# Nanobody variants against a bacterial cupin

The target is a bacterial cupin type-2 domain-containing protein.

Target sequence: MSYFKSANERGSMELVPGARTRTFWGDNMLLSLVEIDANSEVPKHTHPHEQGGIVIEGEMEMGIAGEVRVLKPGDMYIIPGDVEHYAKCGAIPAKALDIFSPVRTEFQY

Starting nanobody, numbered sequentially along the chain: QLQLVESGGGLVQAGGSMRLSCAASGSIINKFMGWHRQAPGKQRELVAAIFILGTYYDDSVKGRFTISRDNTKNTVYLQMNSLKVEDTAVYYCARKNWGGKGDDYWGQGTQVTVSS

Computed backbone of the complex, before any changes:
């Protein structure tokens, strides 16, 4: 097993229409490289896993516990477990690295 | 054709608890599964959903209701706690298709009646 994974080593997994991820994981954390198309939304939801992240490209509106921000490359976020959140893109698509702990088994493919 | 069958409804006193079950005839792994309810004279409304990203709850039930699924049994649950008279409705299990392709699937419904 390699300690490294290139983004292009395998296809992505669809999350919802207009959003997909590529994941890589160890024992205690999962890295999720997510892409959101222009005019697309990751709808409001919760999960028990703590989620951190950073915007790599583009911009996205993110709502966390009712607080809303427009995030740009370099902006970071922490979403505690069971806290409601969403993300959506207008005309500009986005790419972000999300990190989950513990590992989300539904994101392993 | 996917079939969905709800069970577990009935009469309960306010403040009580009840668990609804929705048995599917096929796999529900990573599918968008939802519980909706319809009170007399009202439109059917989404109460809770579970999908690959996580769960969703309507504001009226947050902290009281919990959706879950058992993929081994192809079953979705709705645990309802601290029930209120206004939770009285027919509860429907649904599997929704993304992007409008294919049919949405609905169960027949199960009555939940909360008495004061």
């Amino acid at each position: 097993m390699s300690y490294f994974k290139s983004a292009n080593e395998r296809g992505s997994m669809e999350l919802v229409p207009g959003a997909r991820t590529r994941t890589f994981w160890g024992d205690n954390m999962l890295l999720s490289l997510v892409e959101i198309d222009a005019n697309s939304e990751v709808p409001k939801h919760t999960h028990p896993h703590e989620q951190g992240g950073i915007v790599i490209e583009g911009e996205m509106e993110m709502g966390i516990a009712g607080e809303v921000r427009v995030l740009k490359p370099g902006d970071m976020y922490i979403i505690p477990g069971d806290v409601e959140h969403y993300a959506k893109c207008g005309a500009i698509p986005a790419k972000a690295l999300d990190i989950f702990s513990p590992v989300r088994t539904e994101f392993q493919y | 054709q996917l079939q969905l069958v709800e069970s577990g409804g009935g009469l309960v006193q306010a403040g009580g608890s009840m668990r609804l079950s929705c048995a599917a005839s096929g796999s529900i792994i990573n599918k968008f599964m939802g519980w909706h309810r319809q009170a007399p004279g009202k439109q059917r409304e989404l109460v809770a959903a579970i999908f690959i990203l996580g769960t969703y709850y309507d504001d009226s039930v947050k902290g009281r209701f919990t959706i879950s699924r058992d993929n081994t049994k192809n079953t979705v649950y709705l645990q309802m706690n601290s029930l209120k008279v206004e939770d009285t409705a027919v509860y429907y299990c649904a599997r929704k298709n993304w992007g409008g392709k294919g049919d949405d699937y609905w169960g027949q419904g199960t009555q939940v009646t909360v008495s004061s």

Every structure and outcome here is a computational prediction, with no laboratory measurement behind it.

## Trial 1: I52→N

Binder I52, in CDR2, rests against target M13, L15 and F107, and its backbone hydrogen bonds to target R104. What happens when I52→N puts an amide there?

Prediction: The mutation is predicted to weaken binding. The variant cannot be placed reliably, so its contacts are unknown. A polar amide probably gives up water for little return among these hydrophobic neighbours.

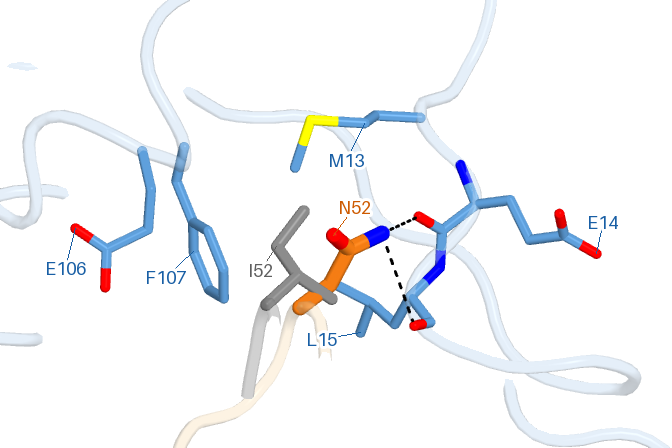
I52→N near target M13, L15 and F107, with the old side chain gray, the new one orange and target residues blue. The close-ups each come from a single predicted structure, whose polar contacts are dashed; the description keeps to bonds found in a majority of the models.

## Trial 2: F51→M

The ring of binder F51, also in CDR2, lies against target P43 and H45. What does F51→M, a swap to a flexible nonpolar chain, do?

Prediction: Predicted binding is essentially unchanged, and the start remains the working design. M51 only grazes target P43, K44 and H45. Binder Y56 gains contact with target K44, while binder L53 loses target V16, so gains and losses may balance.

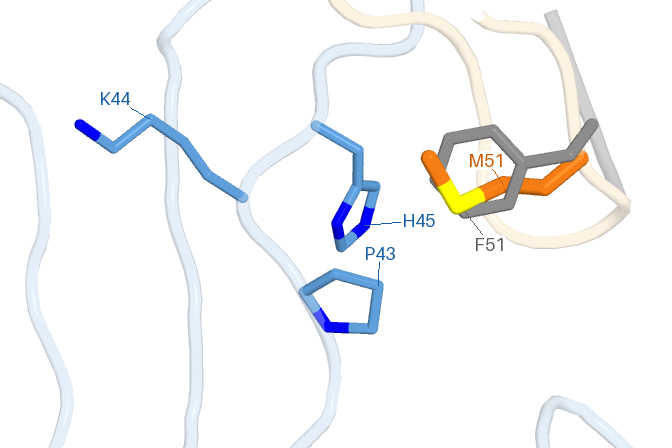
F51→M beside target P43, K44 and H45.

## Trial 3: F51→I

F51→I offers target P43 and H45 a branched hydrocarbon in place of the ring. How much does shape matter?

Prediction: Predicted binding is reduced, and no dependable arrangement emerges. Isoleucine branches close to the backbone and may lack the reach of phenylalanine or methionine.

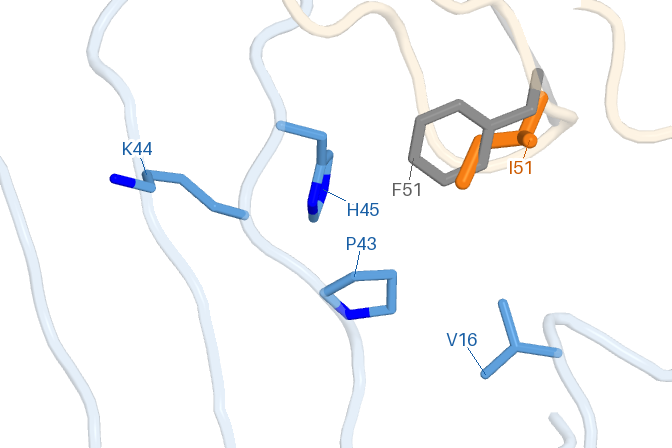
F51→I with target V16, P43, K44 and H45.

## Trial 4: L53→V

Binder L53 in CDR2 touches target L15, V16, V42, P43 and H45, with backbone hydrogen bonds to H45 and R104. What follows when L53→V shortens it by a carbon?

Prediction: This is predicted to strengthen binding, and the variant becomes the working design. V53 keeps those hydrogen bonds and its packing against target L15, V42 and H45, while binder Y56 now meets target K44. Although valine lets go of V16 and P43, its compactness may help the loop settle.

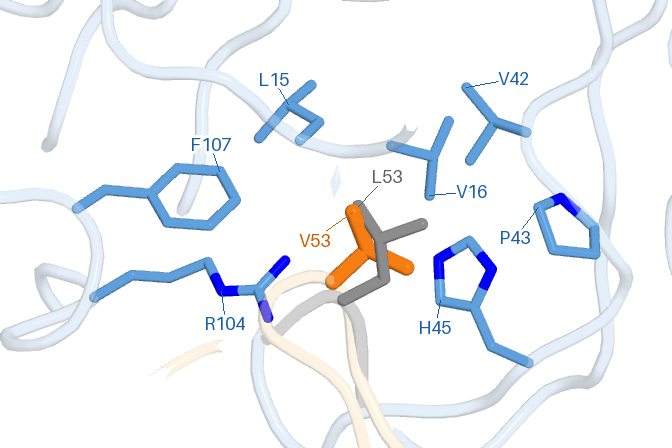
L53→V among target L15, V16, V42, P43, H45 and R104.

## Trial 5: F51→Y + I52→P

In the working design, F51 contacts target V16, P43 and H45, and binder I52 contacts target L15 and F107. How does F51→Y + I52→P, adding a hydroxyl and a backbone constraint, fare?

Prediction: The pair is predicted to weaken binding greatly, leaving the binder's placement uncertain. Proline may distort the loop, or the hydroxyl may be hard to accommodate; this trial cannot separate the two.

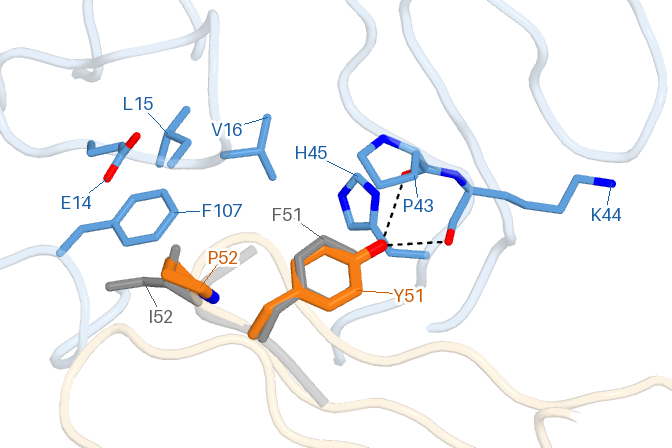
F51→Y + I52→P near target L15, V16, P43, H45 and F107.

## Trial 6: V53→N

Binder V53 nestles among target L15, V42 and H45. What does the site make of V53→N, which is similar in size but polar?

Prediction: Predicted binding is sharply reduced, with no trustworthy structure to inspect. The hydrogen bonds here come from the binder's backbone, so an amide side chain probably adds little while sacrificing hydrophobic packing.

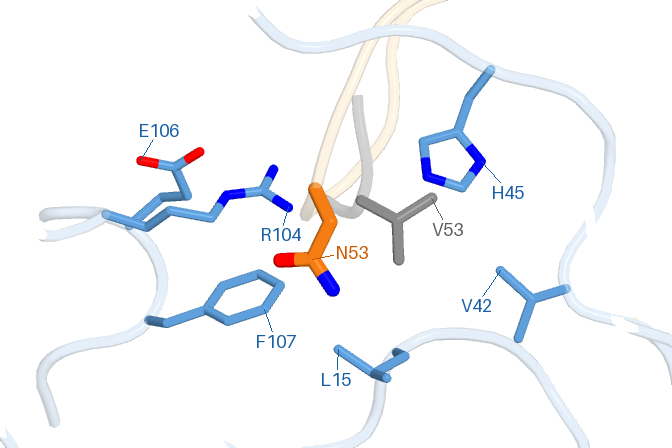
V53→N laid onto the earlier design's pose, with target L15, V42, H45 and R104.

## Trial 7: V53→Q

V53→Q replaces the same valine with a longer amide. Does extra reach toward target L15, V42 and H45 make a difference?

Prediction: This too is predicted to weaken binding severely, and the contacts are unresolved. Similar results at two lengths suggest that polarity is the difficulty.

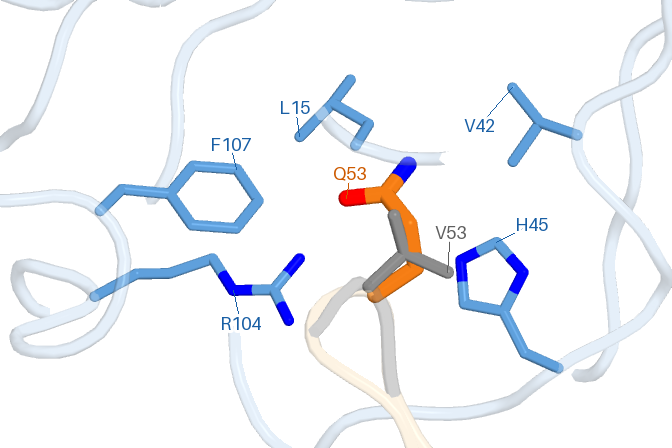
V53→Q beside target L15, V42, H45, R104 and F107.

## Trial 8: F51→T

Binder F51 spans target V16, P43 and H45. What comes of F51→T, which brings a small side chain with a hydroxyl?

Prediction: Predicted binding is greatly reduced, and the complex has no clear geometry. Threonine branches like isoleucine but is shorter and more polar, so it probably covers this surface poorly.

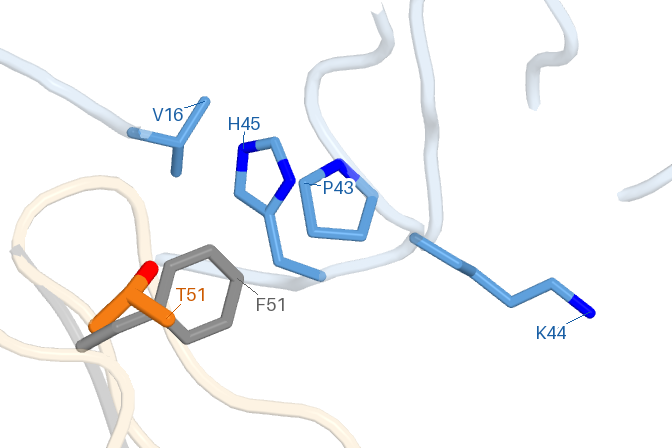
F51→T facing target V16, P43, K44 and H45.

## Trial 9: I52→A

Binder I52 leans on target L15 and F107. How does I52→A, still nonpolar but only a methyl group, compare?

Prediction: The mutation is predicted to weaken binding substantially. New contacts cannot be assigned, but the position seems to need bulk as well as hydrophobicity.

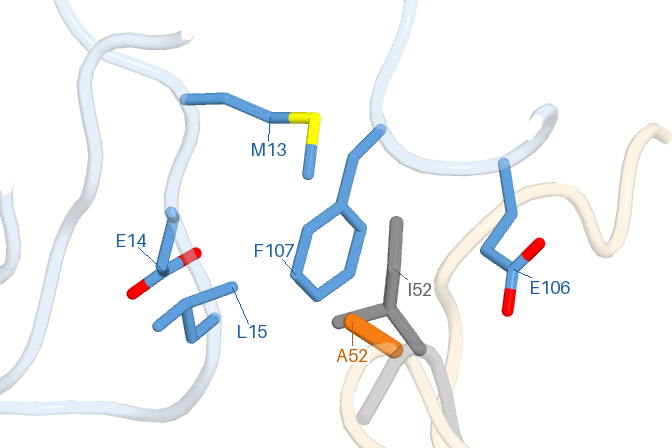
I52→A with target M13, L15, E106 and F107.

## Trial 10: V53→P

V53→P places a small ring where binder V53 meets target L15, V42 and H45. What does proline do at this point in the loop?

Prediction: Predicted binding holds about steady, and the working design keeps valine. P53 retains that packing and the backbone hydrogen bonds to target H45 and R104, and adds target V16. Binder Y56 loses target K44. Proline appears to serve as another compact nonpolar filler.

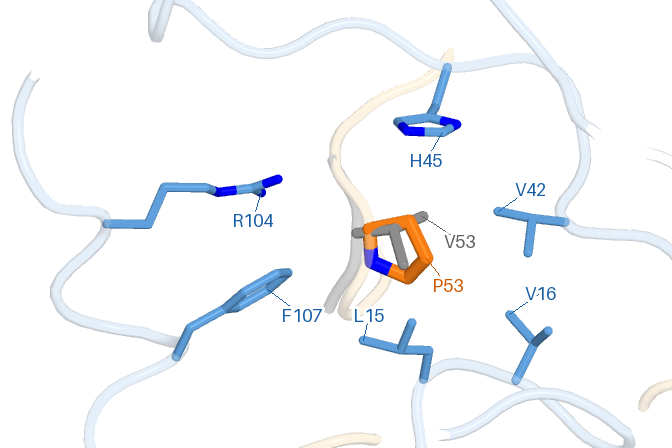
V53→P among target L15, V16, V42, H45 and R104.

## Trial 11: F51→A + Y56→Q

Binder F51 covers target V16, P43 and H45, while binder Y56 in CDR2 lies along target K44. What is the effect of replacing both rings through F51→A + Y56→Q?

Prediction: Predicted binding is heavily reduced, and no reliable complex results. Lost aromatic packing is a plausible cause, though neither mutation can be singled out.

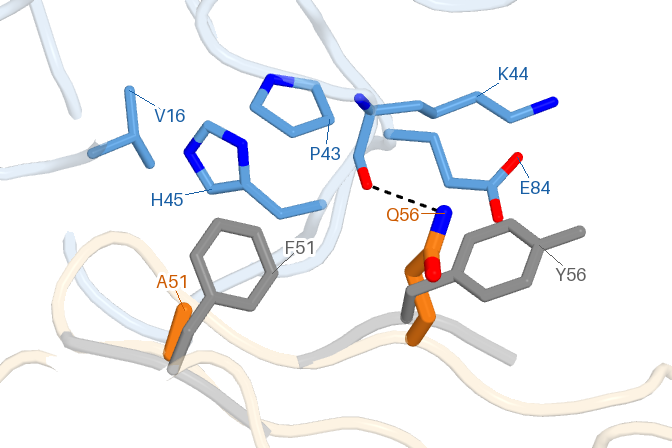
F51→A + Y56→Q near target V16, P43, K44, H45 and E84.

## Trial 12: T55→V

Binder T55 in CDR2 pairs backbone to backbone with target T46 and makes a further hydrogen bond to it. What happens when T55→V trades the hydroxyl for a methyl?

Prediction: Predicted binding is improved, and V55 joins V53 in the working design. The backbone pairing survives, packing against T46 replaces the other hydrogen bond, and binder Y56 loses target K44. The hydroxyl's bond may have been worth little in competition with water, and valine suits an extended backbone.

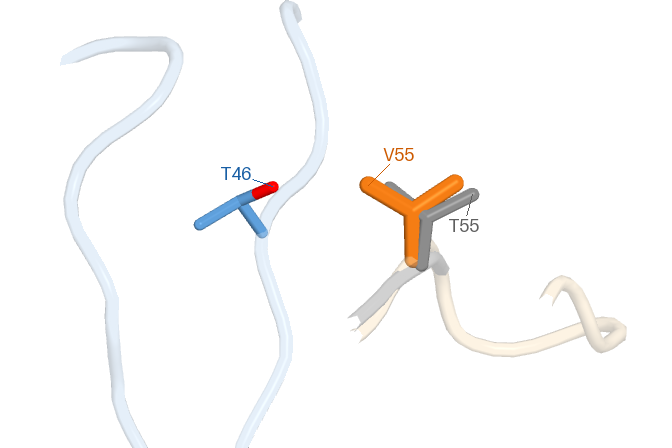
T55→V next to target T46.

## Trial 13: F51→D

F51→D puts a negative charge where the binder's ring touches target V16, P43 and H45. With target K44 nearby, how does an acid fare?

Prediction: It is predicted to weaken binding drastically, and the binder's position is undetermined. Stripping water from a short carboxylate on this largely nonpolar patch probably costs more than any attraction to lysine returns.

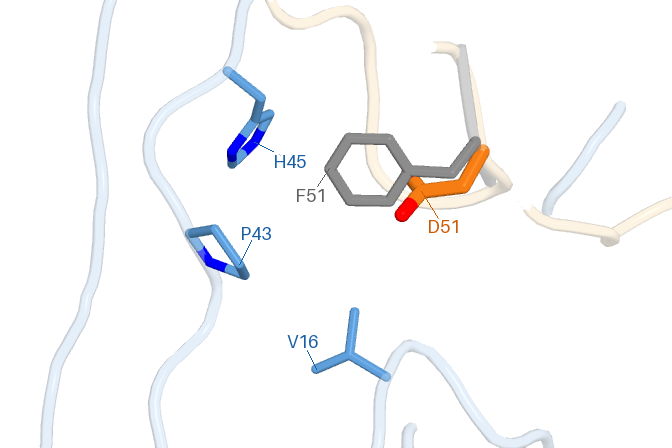
F51→D beside target V16, P43 and H45.

## Trial 14: F32→Y + V53→L

Binder F32 in CDR1 has no consistent target contact, while binder V53 touches target L15, V42 and H45. What does enlarging both with F32→Y + V53→L do?

Prediction: There is little change in predicted binding, so the pair is not kept. Y32 reaches target P43, and L53 adds target F107 but loses its backbone hydrogen bond to H45. Binder V55 trades packing on target T46 for another backbone hydrogen bond, binder Y56 regains target K44, and binder W98 loses target P17. These shifts may cancel.

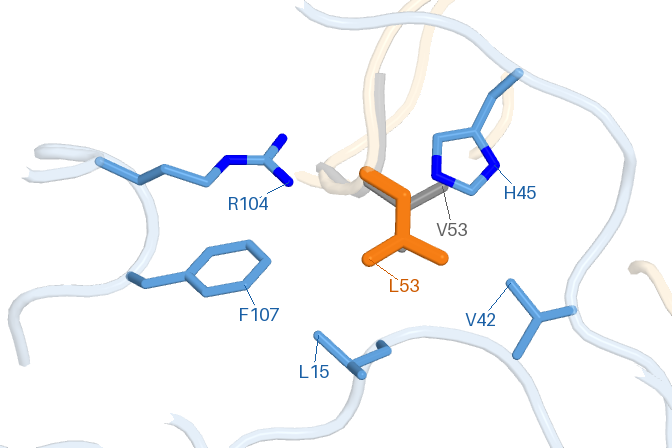
V53→L with target L15, V42, H45, R104 and F107.

## Trial 15: G54→T

Binder G54 in CDR2 only brushes target H45, T46 and R104. What follows when G54→T gives it a side chain?

Prediction: Predicted binding is steeply reduced, without a credible arrangement of the partners. Glycine's light contacts do not explain this. Space may be tight, or the loop may need backbone angles that threonine resists.

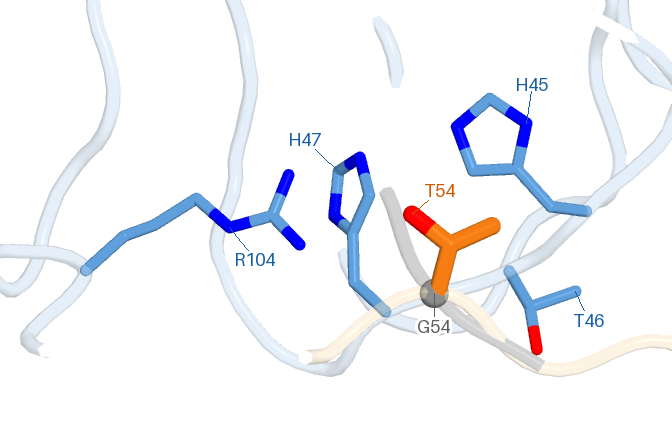
G54→T laid onto the earlier design's pose, near target H45, T46, H47 and R104.

## Trial 16: I52→N

Binder I52 now touches target M13, L15, E106 and F107, with a backbone hydrogen bond to R104. How does I52→N behave with V53 and V55 in the binder?

Prediction: This time it is predicted to weaken binding by a wide margin, again with no readable contacts. The neighbouring valines apparently cannot make up for lost hydrophobic packing here.

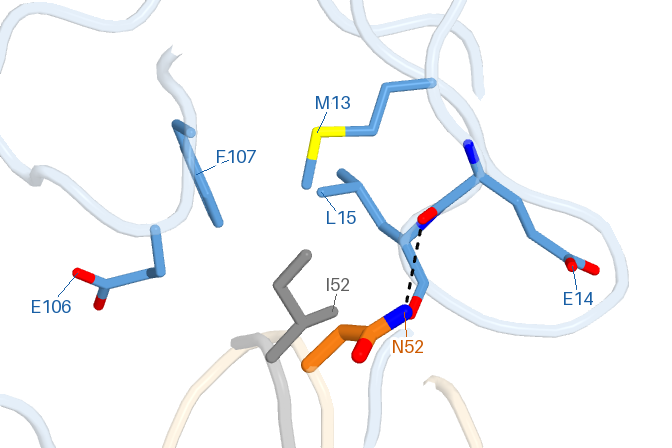
I52→N among target M13, L15, E106 and F107.

## Trial 17: F32→Y + W98→L

Binder W98 in CDR3 sits against target V16 and P17, while binder F32 has no lasting partner. What results from F32→Y + W98→L?

Prediction: Predicted binding is greatly improved, and both mutations enter the working design. L98 contacts target V16 alone, and Y32 skims target P43. Binder Y56 regains target K44, binder V53 loses its backbone hydrogen bond to target H45, and binder V55 stops packing against target T46.

These contacts do not explain so large a gain. A smaller residue at 98 may let the binder seat more comfortably, but neither mutation is tested alone, so the credit belongs to the pair.

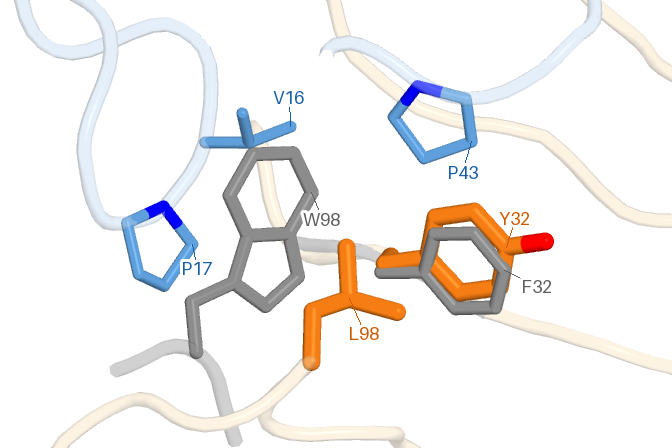
F32→Y + W98→L near target V16, P17 and P43, with the old binder laid onto the new pose.

## Trial 18: Y56→R

Binder Y56 rests against target K44. What does Y56→R, exchanging the ring for a long charged chain, do?

Prediction: The mutation is predicted to weaken binding greatly, so tyrosine stays. The variant's contacts are uncertain, but repulsion between arginine and the target's lysine is a reasonable guess.

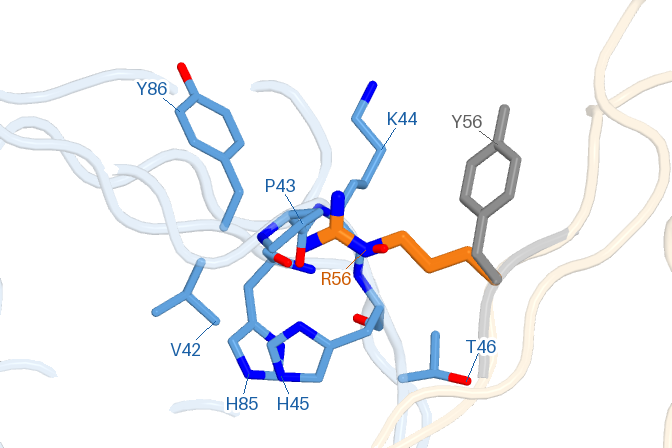
Y56→R laid onto the earlier design's pose, with target P43, K44, H45, H85 and Y86.

## The final design

The best design carries F32→Y + L53→V + T55→V + W98→L. Its predicted binding is greatly improved over the start, and its interface is modelled with confidence.

Final sequence: QLQLVESGGGLVQAGGSMRLSCAASGSIINKYMGWHRQAPGKQRELVAAIFIVGVYYDDSVKGRFTISRDNTKNTVYLQMNSLKVEDTAVYYCARKNLGGKGDDYWGQGTQVTVSS

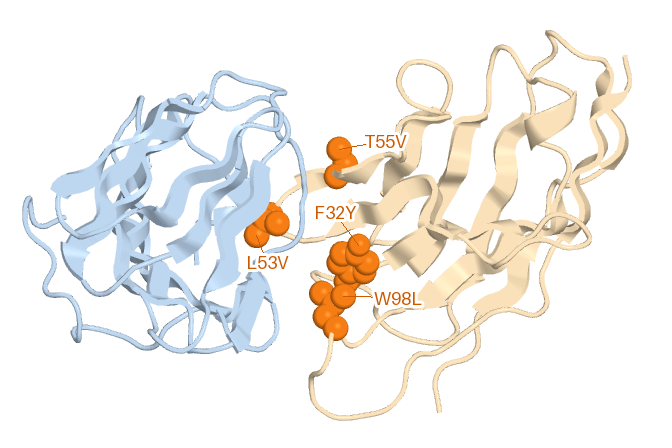
The whole final complex, with the target pale blue, the binder pale orange and side chains that differ from the start as orange spheres.

## What does this target want from a binder?

The predictions favor a hydrophobic CDR2 anchored by backbone hydrogen bonds. Binder position 51 needs a nonpolar side chain with reach toward target P43 and H45: phenylalanine, with methionine comparable in the starting design. Position 52 favors isoleucine against target M13, L15 and F107. Position 53 favors compact valine or proline against target L15, V42 and H45, though leucine is tolerated. The backbones of binder 52 and 53 bond to target R104, and that of 55, where valine is preferred to threonine, pairs with target T46.

Around this core, binder Y56 lies against target K44, and framework K62 forms a salt bridge with target E84 that no trial tests. Binder L98, against target V16, is favored together with binder Y32.

The predictions argue against polar replacements at binder positions 51 to 53, isoleucine at 51, alanine at 52, threonine in place of G54, and arginine at 56.